# Editing a nanobody against an electron transfer DM13 protein

The target was an electron transfer DM13 protein from Pseudomonadota, or possibly a single domain of it. Its binding site consisted almost entirely of loops, rich in aromatic residues, prolines and glycines.

Target sequence: MLEEKAQSALFTAELTRGLKGSDFLHWGEGTISVSTTEIVHEGKLAPGPDYMVYLTNEFVEDEAEFEVIKDQARLIGPVKTFGGFLLSVPEGVDVNAHTTVVVWCESFGEFITAAKYR

The binder was a nanobody (VHH), which started as: QVQLQESGGGLVQAGGSLRLSCTTSGFTSLIYMVSWFRQAPGEEREFVGAILVENGGTDYADSVKGRFTISRDNAKNTFYLQMNSLKTEDTAVYYCAALVLVNEDTDEYENYWGQGTQVTVSS

Backbone model:
Amino acid sequence: MLEEKAQSALFTAELTRGLKGSDFLHWGEGTISVSTTEIVHEGKLAPGPDYMVYLTNEFVEDEAEFEVIKDQARLIGPVKTFGGFLLSVPEGVDVNAHTTVVVWCESFGEFITAAKYR
Amino acid sequence: QVQLQESGGGLVQAGGSLRLSCTTSGFTSLIYMVSWFRQAPGEEREFVGAILVENGGTDYADSVKGRFTISRDNAKNTFYLQMNSLKTEDTAVYYCAALVLVNEDTDEYENYWGQGTQVTVSS
């Protein structure tokens, strides 16, 4: 199911462990696929509590960078699975108005990972 | 189901030390990570630190780095928060939480919370 949904994407991007904010507790890897209706992740995330996915207009690589723009970010939804996820794009969110998928841990106030998809 | 109980809170003078305990029961072999949080009156809950169960790796909030240490006693299923050089700003209810693998097939996790223990640091 994730693979089939990923194949219908408008944009794709790669999560890598080489971001400024990545460490052994905060990382992602694999492919992010973005469509008008869904955001799909095929790969792995460092397990953690209260992950939320946001879309942003600027690529960010760590906590300090995301916190500067977090007030302007668009919330997509929560993630509870760390071997791939599928989230619906909320009504009123235009994926073409953003450039970046960010995974954020609300409980820790910590950056997990991000990928620029356009 | 994992259950958590904090203990060891109390009143301490600024500059002093206190050790909190988080006792775990249930399916403790499925715990991936134990975290400590704190909440002062009228404020949001704040991350303090975490330990990965498998390898003992730790991470701490900047406000407590160098003063607080998380450790584990596997024989007792207990995790500790050692708090040194306490400041009045450390006054809060302290909570432990456990991130537990609940479905290996879907790689799904749940977070379980303790009930909290009060720490009061007086000047």
């Amino acid at each position: 199911m994730l693979e089939e949904k990923a194949q219908s994407a408008l944009f794709t991007a790669e999560l890598t462990r080489g971001l400024k904010g990545s460490d052994f507790l905060h990382w992602g890897e694999g492919t992010i696929s973005v469509s008008t209706t869904e955001i799909v992740h095929e790969g792995k995330l460092a397990p953690g509590p209260d992950y939320m996915v946001y879309l942003t207009n600027e690529f960010v690589e760590d906590e300090a960078e995301f916190e500067v723009i977090k007030d302007q970010a668009r919330l997509i939804g929560p993630v509870k699975t760390f071997g791939g996820f599928l989230l619906s794009v909320p009504e009123g969110v235009d994926v073409n108005a953003h450039t970046t998928v960010v995974v954020w841990c609300e409980s820790f106030g910590e950056f997990i990972t991000a990928a620029k998809y356009r | 189901q994992v259950q958590l109980q904090e203990s060891g809170g109390g009143l301490v003078q600024a500059g002093g030390s206190l050790r909190l305990s988080c006792t775990t029961s249930g399916f403790t072999s499925l715990i991936y990570m134990v975290s400590w949080f704190r909440q002062a009156p009228g404020e949001e809950r704040e991350f303090v630190g975490a330990i990965l169960v498998e390898n003992g790796g730790t991470d701490y909030a900047d406000s407590v780095k160098g003063r607080f240490t998380i450790s584990r006693d596997n024989a007792k299923n207990t995790f500790y928060l050692q708090m040194n050089s306490l400041k009045t700003e450390d006054t809060a209810v302290y909570y432990c939480a456990a991130l537990v693998l609940v479905n290996e097939d879907t790689d799904e996790y749940e977070n379980y919370w303790g009930q909290g223990t009060q720490v009061t640091v007086s000047s």

Numbering runs sequentially along each chain and does not follow an antibody scheme. The target's site comprised the loop segments D23 to H26, P47 to P49, K80 to G84 and S107 to F108, along with E110 on a strand.

In the starting model, the nanobody surrounded target F108 with M33 and S35 from CDR1 and F37 and F47 from the framework. Its CDR2 met target F24 and L25, while its CDR3 covered target P47 to P49 and formed backbone hydrogen bonds with target K80 and F82.

Each variant was made from the best design so far, the incumbent, and compared with it. All structures and binding effects here are computed estimates that only experiments could confirm.

## 1. T58Q

The predicted grip of the T58Q variant on the target neither tightened nor loosened. In CDR2, T58 only grazed target F24. The longer glutamine also reached target L25, but just as lightly, which suggests that neither polar side chain buried much of this greasy patch. The binder kept T58.

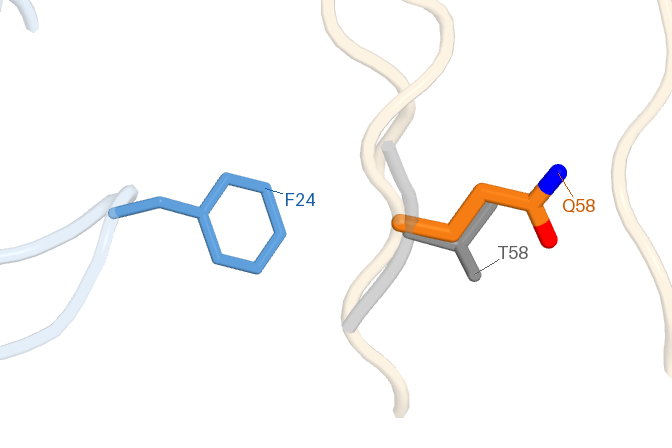
T58Q beside target F24, with the old side chain in gray, the new one in orange and the target in blue. These views use one predicted model apiece and draw its polar contacts as dashes; the description keeps to bonds found in a majority of the models.

## 2. Y109R

Y109R was predicted to leave the binder less able to bind the target. In CDR3, Y109 rested against target P47 and F82, and its backbone hydrogen-bonded to that of target K80. The arginine variant could not be placed reliably, so its contacts are unknown. A flexible, charged chain was plausibly a poor substitute for a ring on this nonpolar surface, and the edit was dropped.

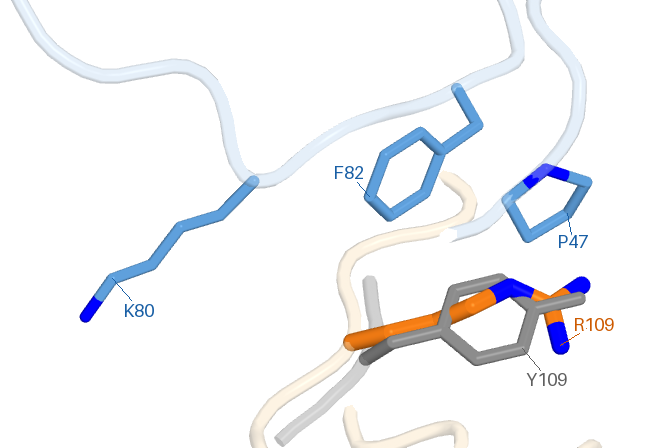
Y109R with target P47, K80 and F82.

## 3. A50V

Relative to the incumbent, A50V was computed to be beneficial for binding. A50 in CDR2 had made no consistent contact with the target, whereas valine reached target F108. Its extra methyl groups probably filled spare room beside the ring, adding to the hydrophobic pocket formed by the nanobody. A50V was carried forward in the new incumbent.

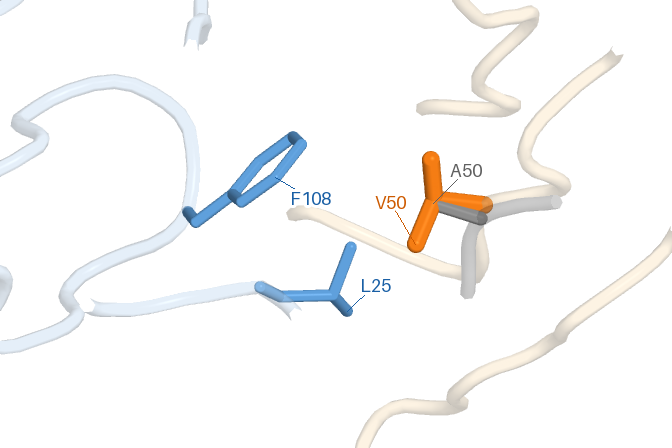
A50V with target L25 and F108.

## 4. Y32V

In mutant Y32V, predicted target binding was diminished. Y32 in CDR1 had leaned on target P47, a contact that valine did not maintain. The backbone hydrogen bond between binder D107 and target F82 also disappeared. Aromatic faces pair well with proline rings, and valine was probably too short to stand in. The incumbent kept Y32.

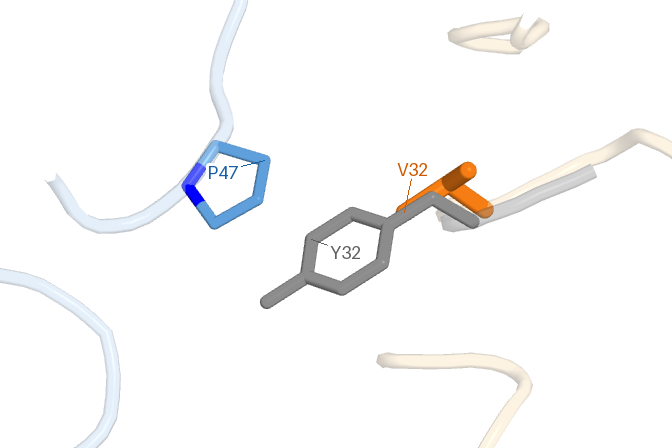
Y32V with target P47.

## 5. E108Y

The modelled grip of the E108Y variant stayed about the same. Binder E108 in CDR3 lay against target T81, and tyrosine extended that contact to target K80. The wider contact brought no evident gain, perhaps because these polar residues offered little hydrophobic surface to bury. The edit was not kept.

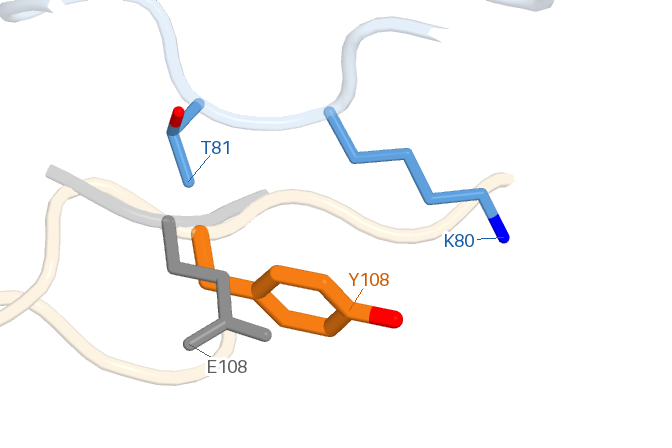
E108Y with target K80 and T81.

## 6. Y109K

The Y109K variant was expected to bind less well than the incumbent. Lysine retained the tyrosine's contacts with target P47 and F82 and its backbone bond to target K80. Nearby, binder E108 gained a contact with K80, while binder D107 lost its backbone pairing with F82. That loss may have mattered, but the similar result with arginine suggests that a slender, charged chain could not replace a broad ring, even when touching the same partners. Y109 stayed.

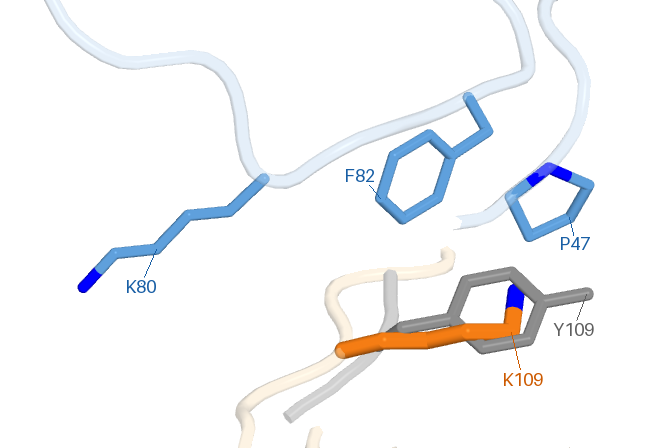
Y109K with target P47, K80 and F82.

## 7. N111F

N111F was predicted to be detrimental to binding. At this CDR3 position, both asparagine and phenylalanine touched target P49. The differences lay elsewhere, as binder F37 lost contact with target S107 and binder V50 with target F108. The larger side chain may have shifted the nanobody enough to disturb the pocket around F108. The edit was discarded.

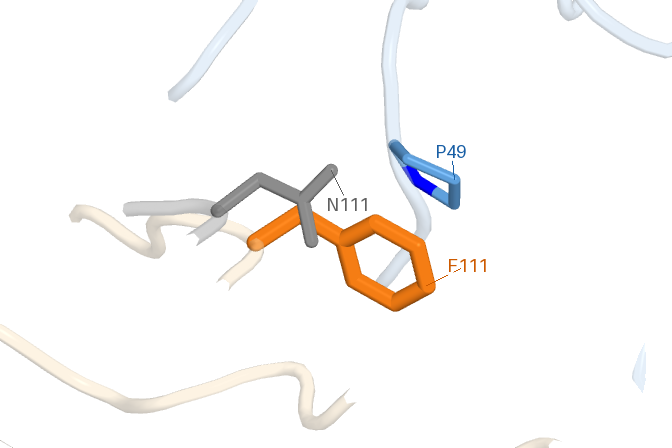
N111F with target P49.

## 8. D107M

In mutant D107M, computed target binding was preserved. In the incumbent, D107 of CDR3 formed a backbone-to-backbone hydrogen bond with target F82. Methionine kept this bond, which uses no side-chain atoms, and also settled against target F82 and G83. The added contact made no clear difference, so D107 remained.

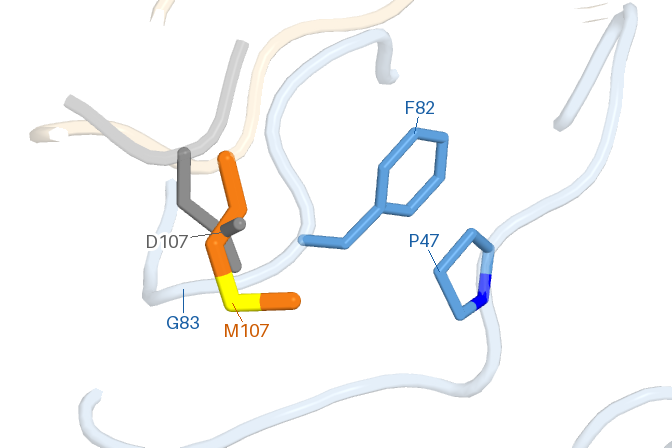
D107M with target P47, F82 and G83.

## 9. S35R

The predicted grip of the S35R variant loosened. The small S35 of CDR1 had sat against target F108, whereas arginine only brushed target L25, P49 and E110.

The surrounding interface rearranged as well. Binder F47 and V50 lost target F108, and binder F37 lost target S107. New contacts, from binder V50, D59 and W113 to target L25, F24 and F108 respectively, apparently did not compensate. Arginine probably crowded the target's ring out of its pocket, and the incumbent kept S35.

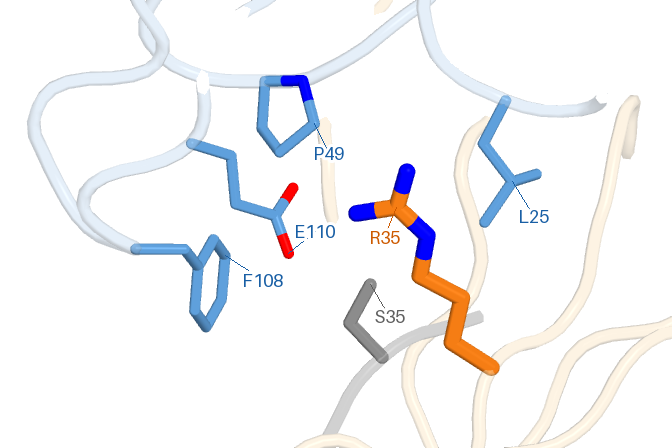
S35R with target L25, P49, F108 and E110.

## 10. E108L

E108L was predicted to leave the binder about as able to bind as before. Like tyrosine, leucine touched both K80 and T81 of the target, where glutamate had touched only T81. With acidic, aromatic and aliphatic side chains faring alike, this position seemed to contribute little through its side chain. E108 was retained.

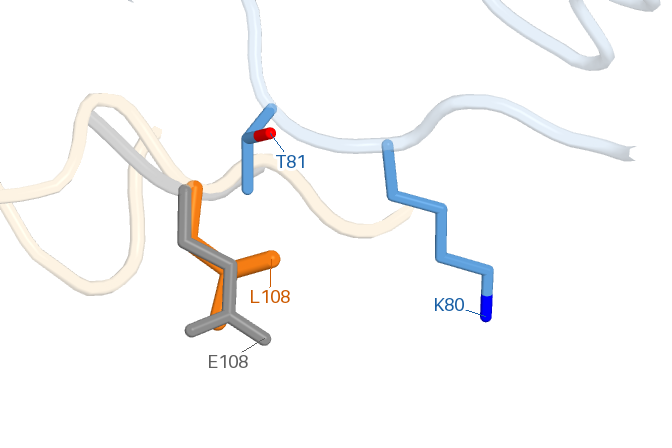
E108L with target K80 and T81.

## 11. Y32I

Against the incumbent, Y32I was computed to be detrimental to binding. Isoleucine, like valine, failed to hold the tyrosine's contact with target P47. Binder D107 also traded its backbone-to-backbone bond with target F82 for a different hydrogen bond to that residue's backbone. Hydrophobicity alone appeared insufficient at position 32, where the reach or flat face of tyrosine probably mattered. The edit was set aside.

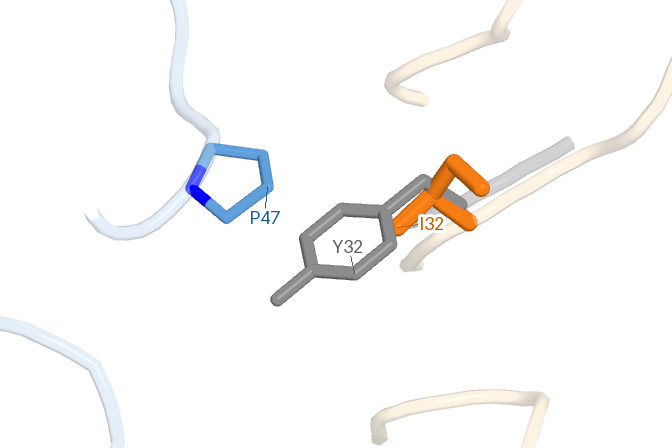
Y32I with target P47.

## 12. N111W

Mutant N111W showed diminished binding in the predictions. Tryptophan kept the asparagine's contact with target P49, but binder F37 parted from target S107, and binder V50 moved from target F108 to L25. Phenylalanine had produced the same losses, strengthening the inference that bulk here unsettled the neighboring pocket. N111 stayed.

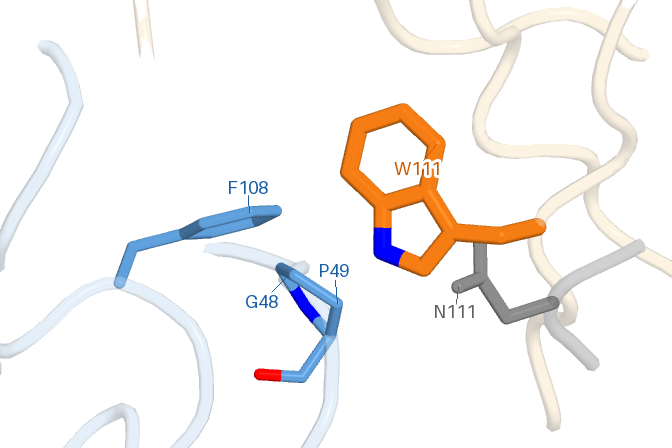
N111W with target G48, P49 and F108.

## 13. L99T

The computed grip of the L99T variant loosened sharply. L99 in CDR3 had stretched across target P47, G48 and P49, where a glycine between prolines lets a nonpolar side chain approach closely. The threonine variant gave no trustworthy model of the complex. Being shorter and more polar, threonine presumably could not cover that surface, and the edit was rejected.

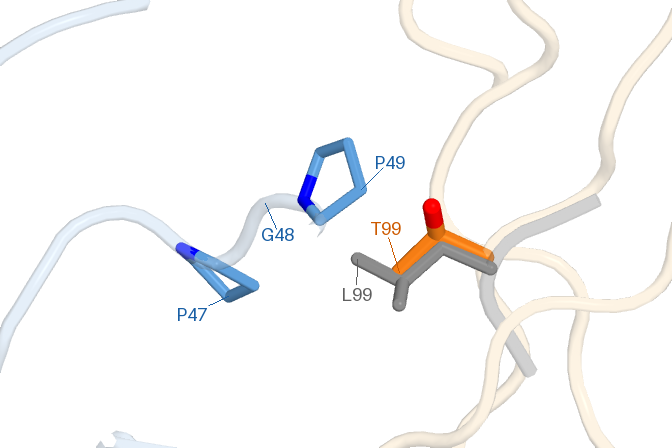
L99T with target P47, G48 and P49.

## 14. L99K

L99K was expected to leave the binder far less able to bind the target. Again, the modelled complex was too uncertain to show what replaced the leucine's contacts with target P47 to P49. Lysine has ample length, but it lacks leucine's branching and carries a charge that is costly to bury. Together, the edits at position 99 suggested a need for a well-fitting nonpolar side chain. L99 remained.

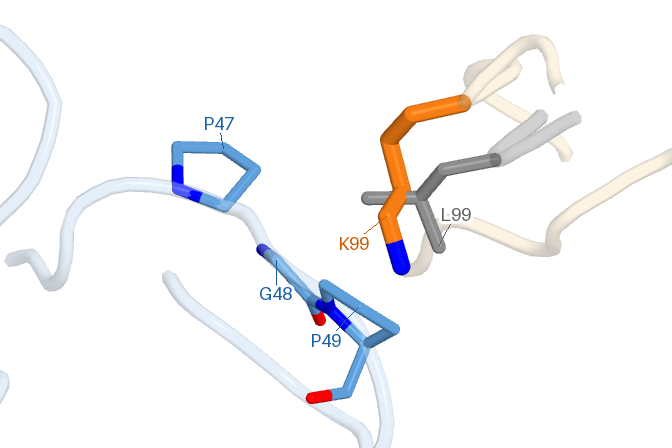
L99K with target P47, G48 and P49.

## 15. S35A

S35A was predicted to be unfavorable for binding. Serine had bordered target F108, and no dependable arrangement emerged for the alanine variant, so contacts cannot explain the result. Alanine removes only a hydroxyl group, which may have helped to shape the pocket. Since both a larger and a smaller residue fared worse, the fit here appeared quite specific. The binder kept S35.

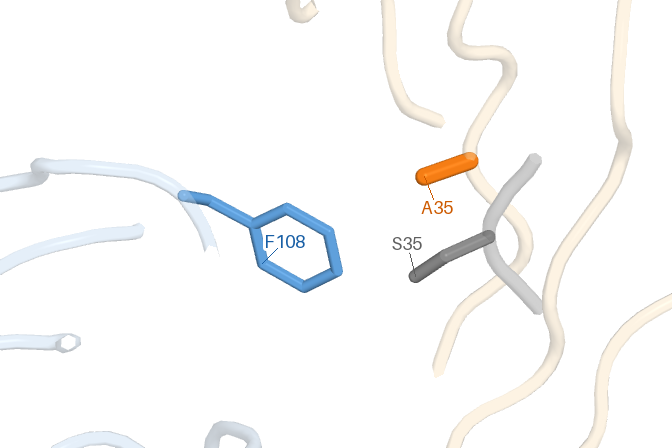
S35A with target F108.

## 16. D107Y

In mutant D107Y, predicted target binding was essentially unchanged. Tyrosine maintained the aspartate's backbone bond with target F82 and added contacts with target F82 and G83, just as methionine had. The position seemed tolerant of very different side chains, with little reward for extra bulk. The incumbent stood.

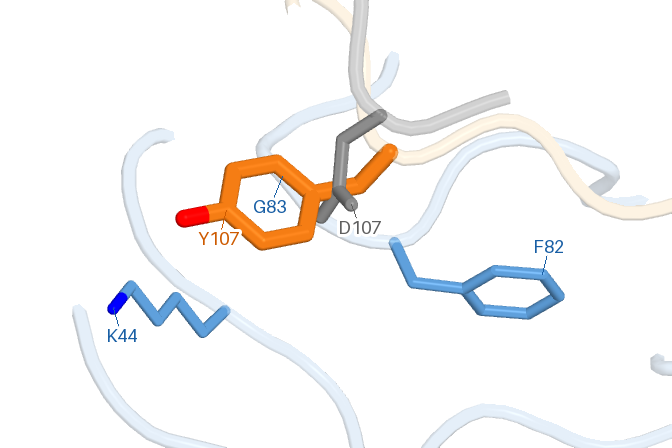
D107Y with target K44, F82 and G83.

## 17. Y109W

The predicted grip of the Y109W variant tightened greatly. Tryptophan lay against target P47 and F82, as tyrosine had, although the backbone bond to target K80 was gone. Binder D107 adjusted too, gaining contact with target T81 and exchanging its backbone pairing with target F82 for another hydrogen bond to that backbone.

These contacts alone do not explain so large a gain. Most plausibly, the broader indole ring covered the proline and phenylalanine more fully, which would also fit the poorer results with arginine and lysine. Y109W joined A50V in the new incumbent.

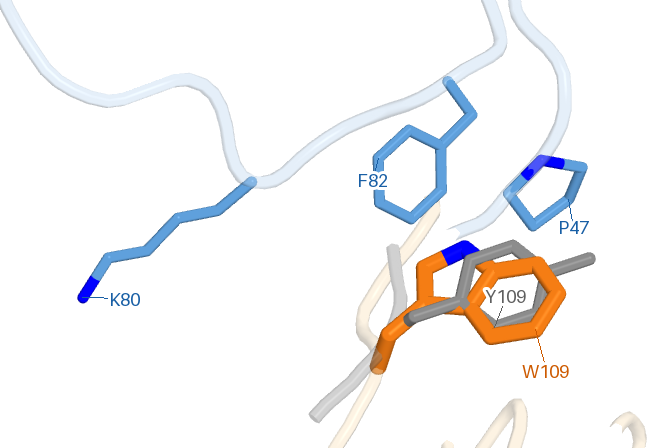
Y109W with target P47, K80 and F82.

## 18. N111Q

N111Q was computed to leave this incumbent less able to bind. Binder N111 now only skimmed target P49, and the longer glutamine made fuller contact with it. That change does not account for the decline, although it matched the trend seen with phenylalanine and tryptophan, both also larger than asparagine. The edit was not adopted.

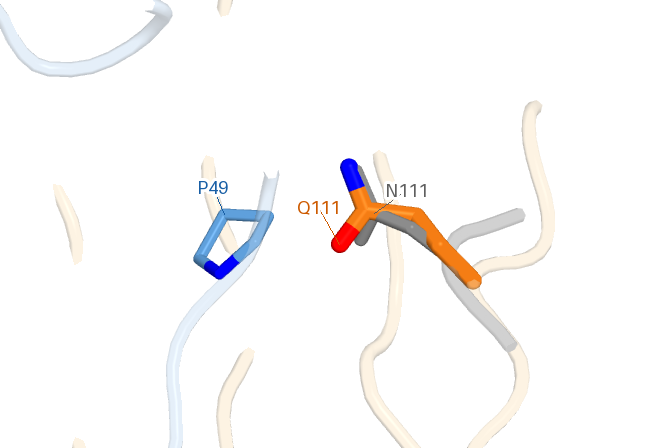
N111Q with target P49.

## The final design

The best design was A50V/Y109W, which was predicted to bind far better than the starting nanobody and had a confidently modelled interface.

Final sequence: QVQLQESGGGLVQAGGSLRLSCTTSGFTSLIYMVSWFRQAPGEEREFVGVILVENGGTDYADSVKGRFTISRDNAKNTFYLQMNSLKTEDTAVYYCAALVLVNEDTDEWENYWGQGTQVTVSS

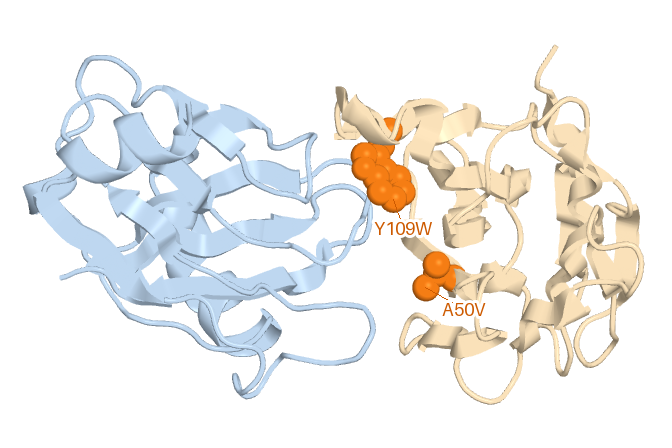
The whole final complex, with the target in pale blue, the binder in pale orange and the side chains changed by A50V/Y109W as orange spheres.

## What this target wants from a binder

The predictions favor broad, nonpolar cover for target P47, G48 and F82. On the binder, that means a large aromatic residue at 109, with tryptophan the best of those tried, along with leucine at 99 and tyrosine at 32. They disfavor positive charges at 109, shorter branched residues at 32 and, most strongly, threonine or lysine at 99.

They also favor a snug pocket for target F108, lined by binder M33, S35, F37, F47 and V50. The modest step from alanine to valine suits position 50, while position 35 prefers serine to either arginine or alanine. Side chains larger than asparagine are best avoided at binder position 111, where aromatic rings appeared to disturb this pocket.

Binder positions 58, 107 and 108 tolerated the edits tried, but touching more of the target there brought no clear benefit. The predictions favor improving the fit around the target rings that the binder already engages.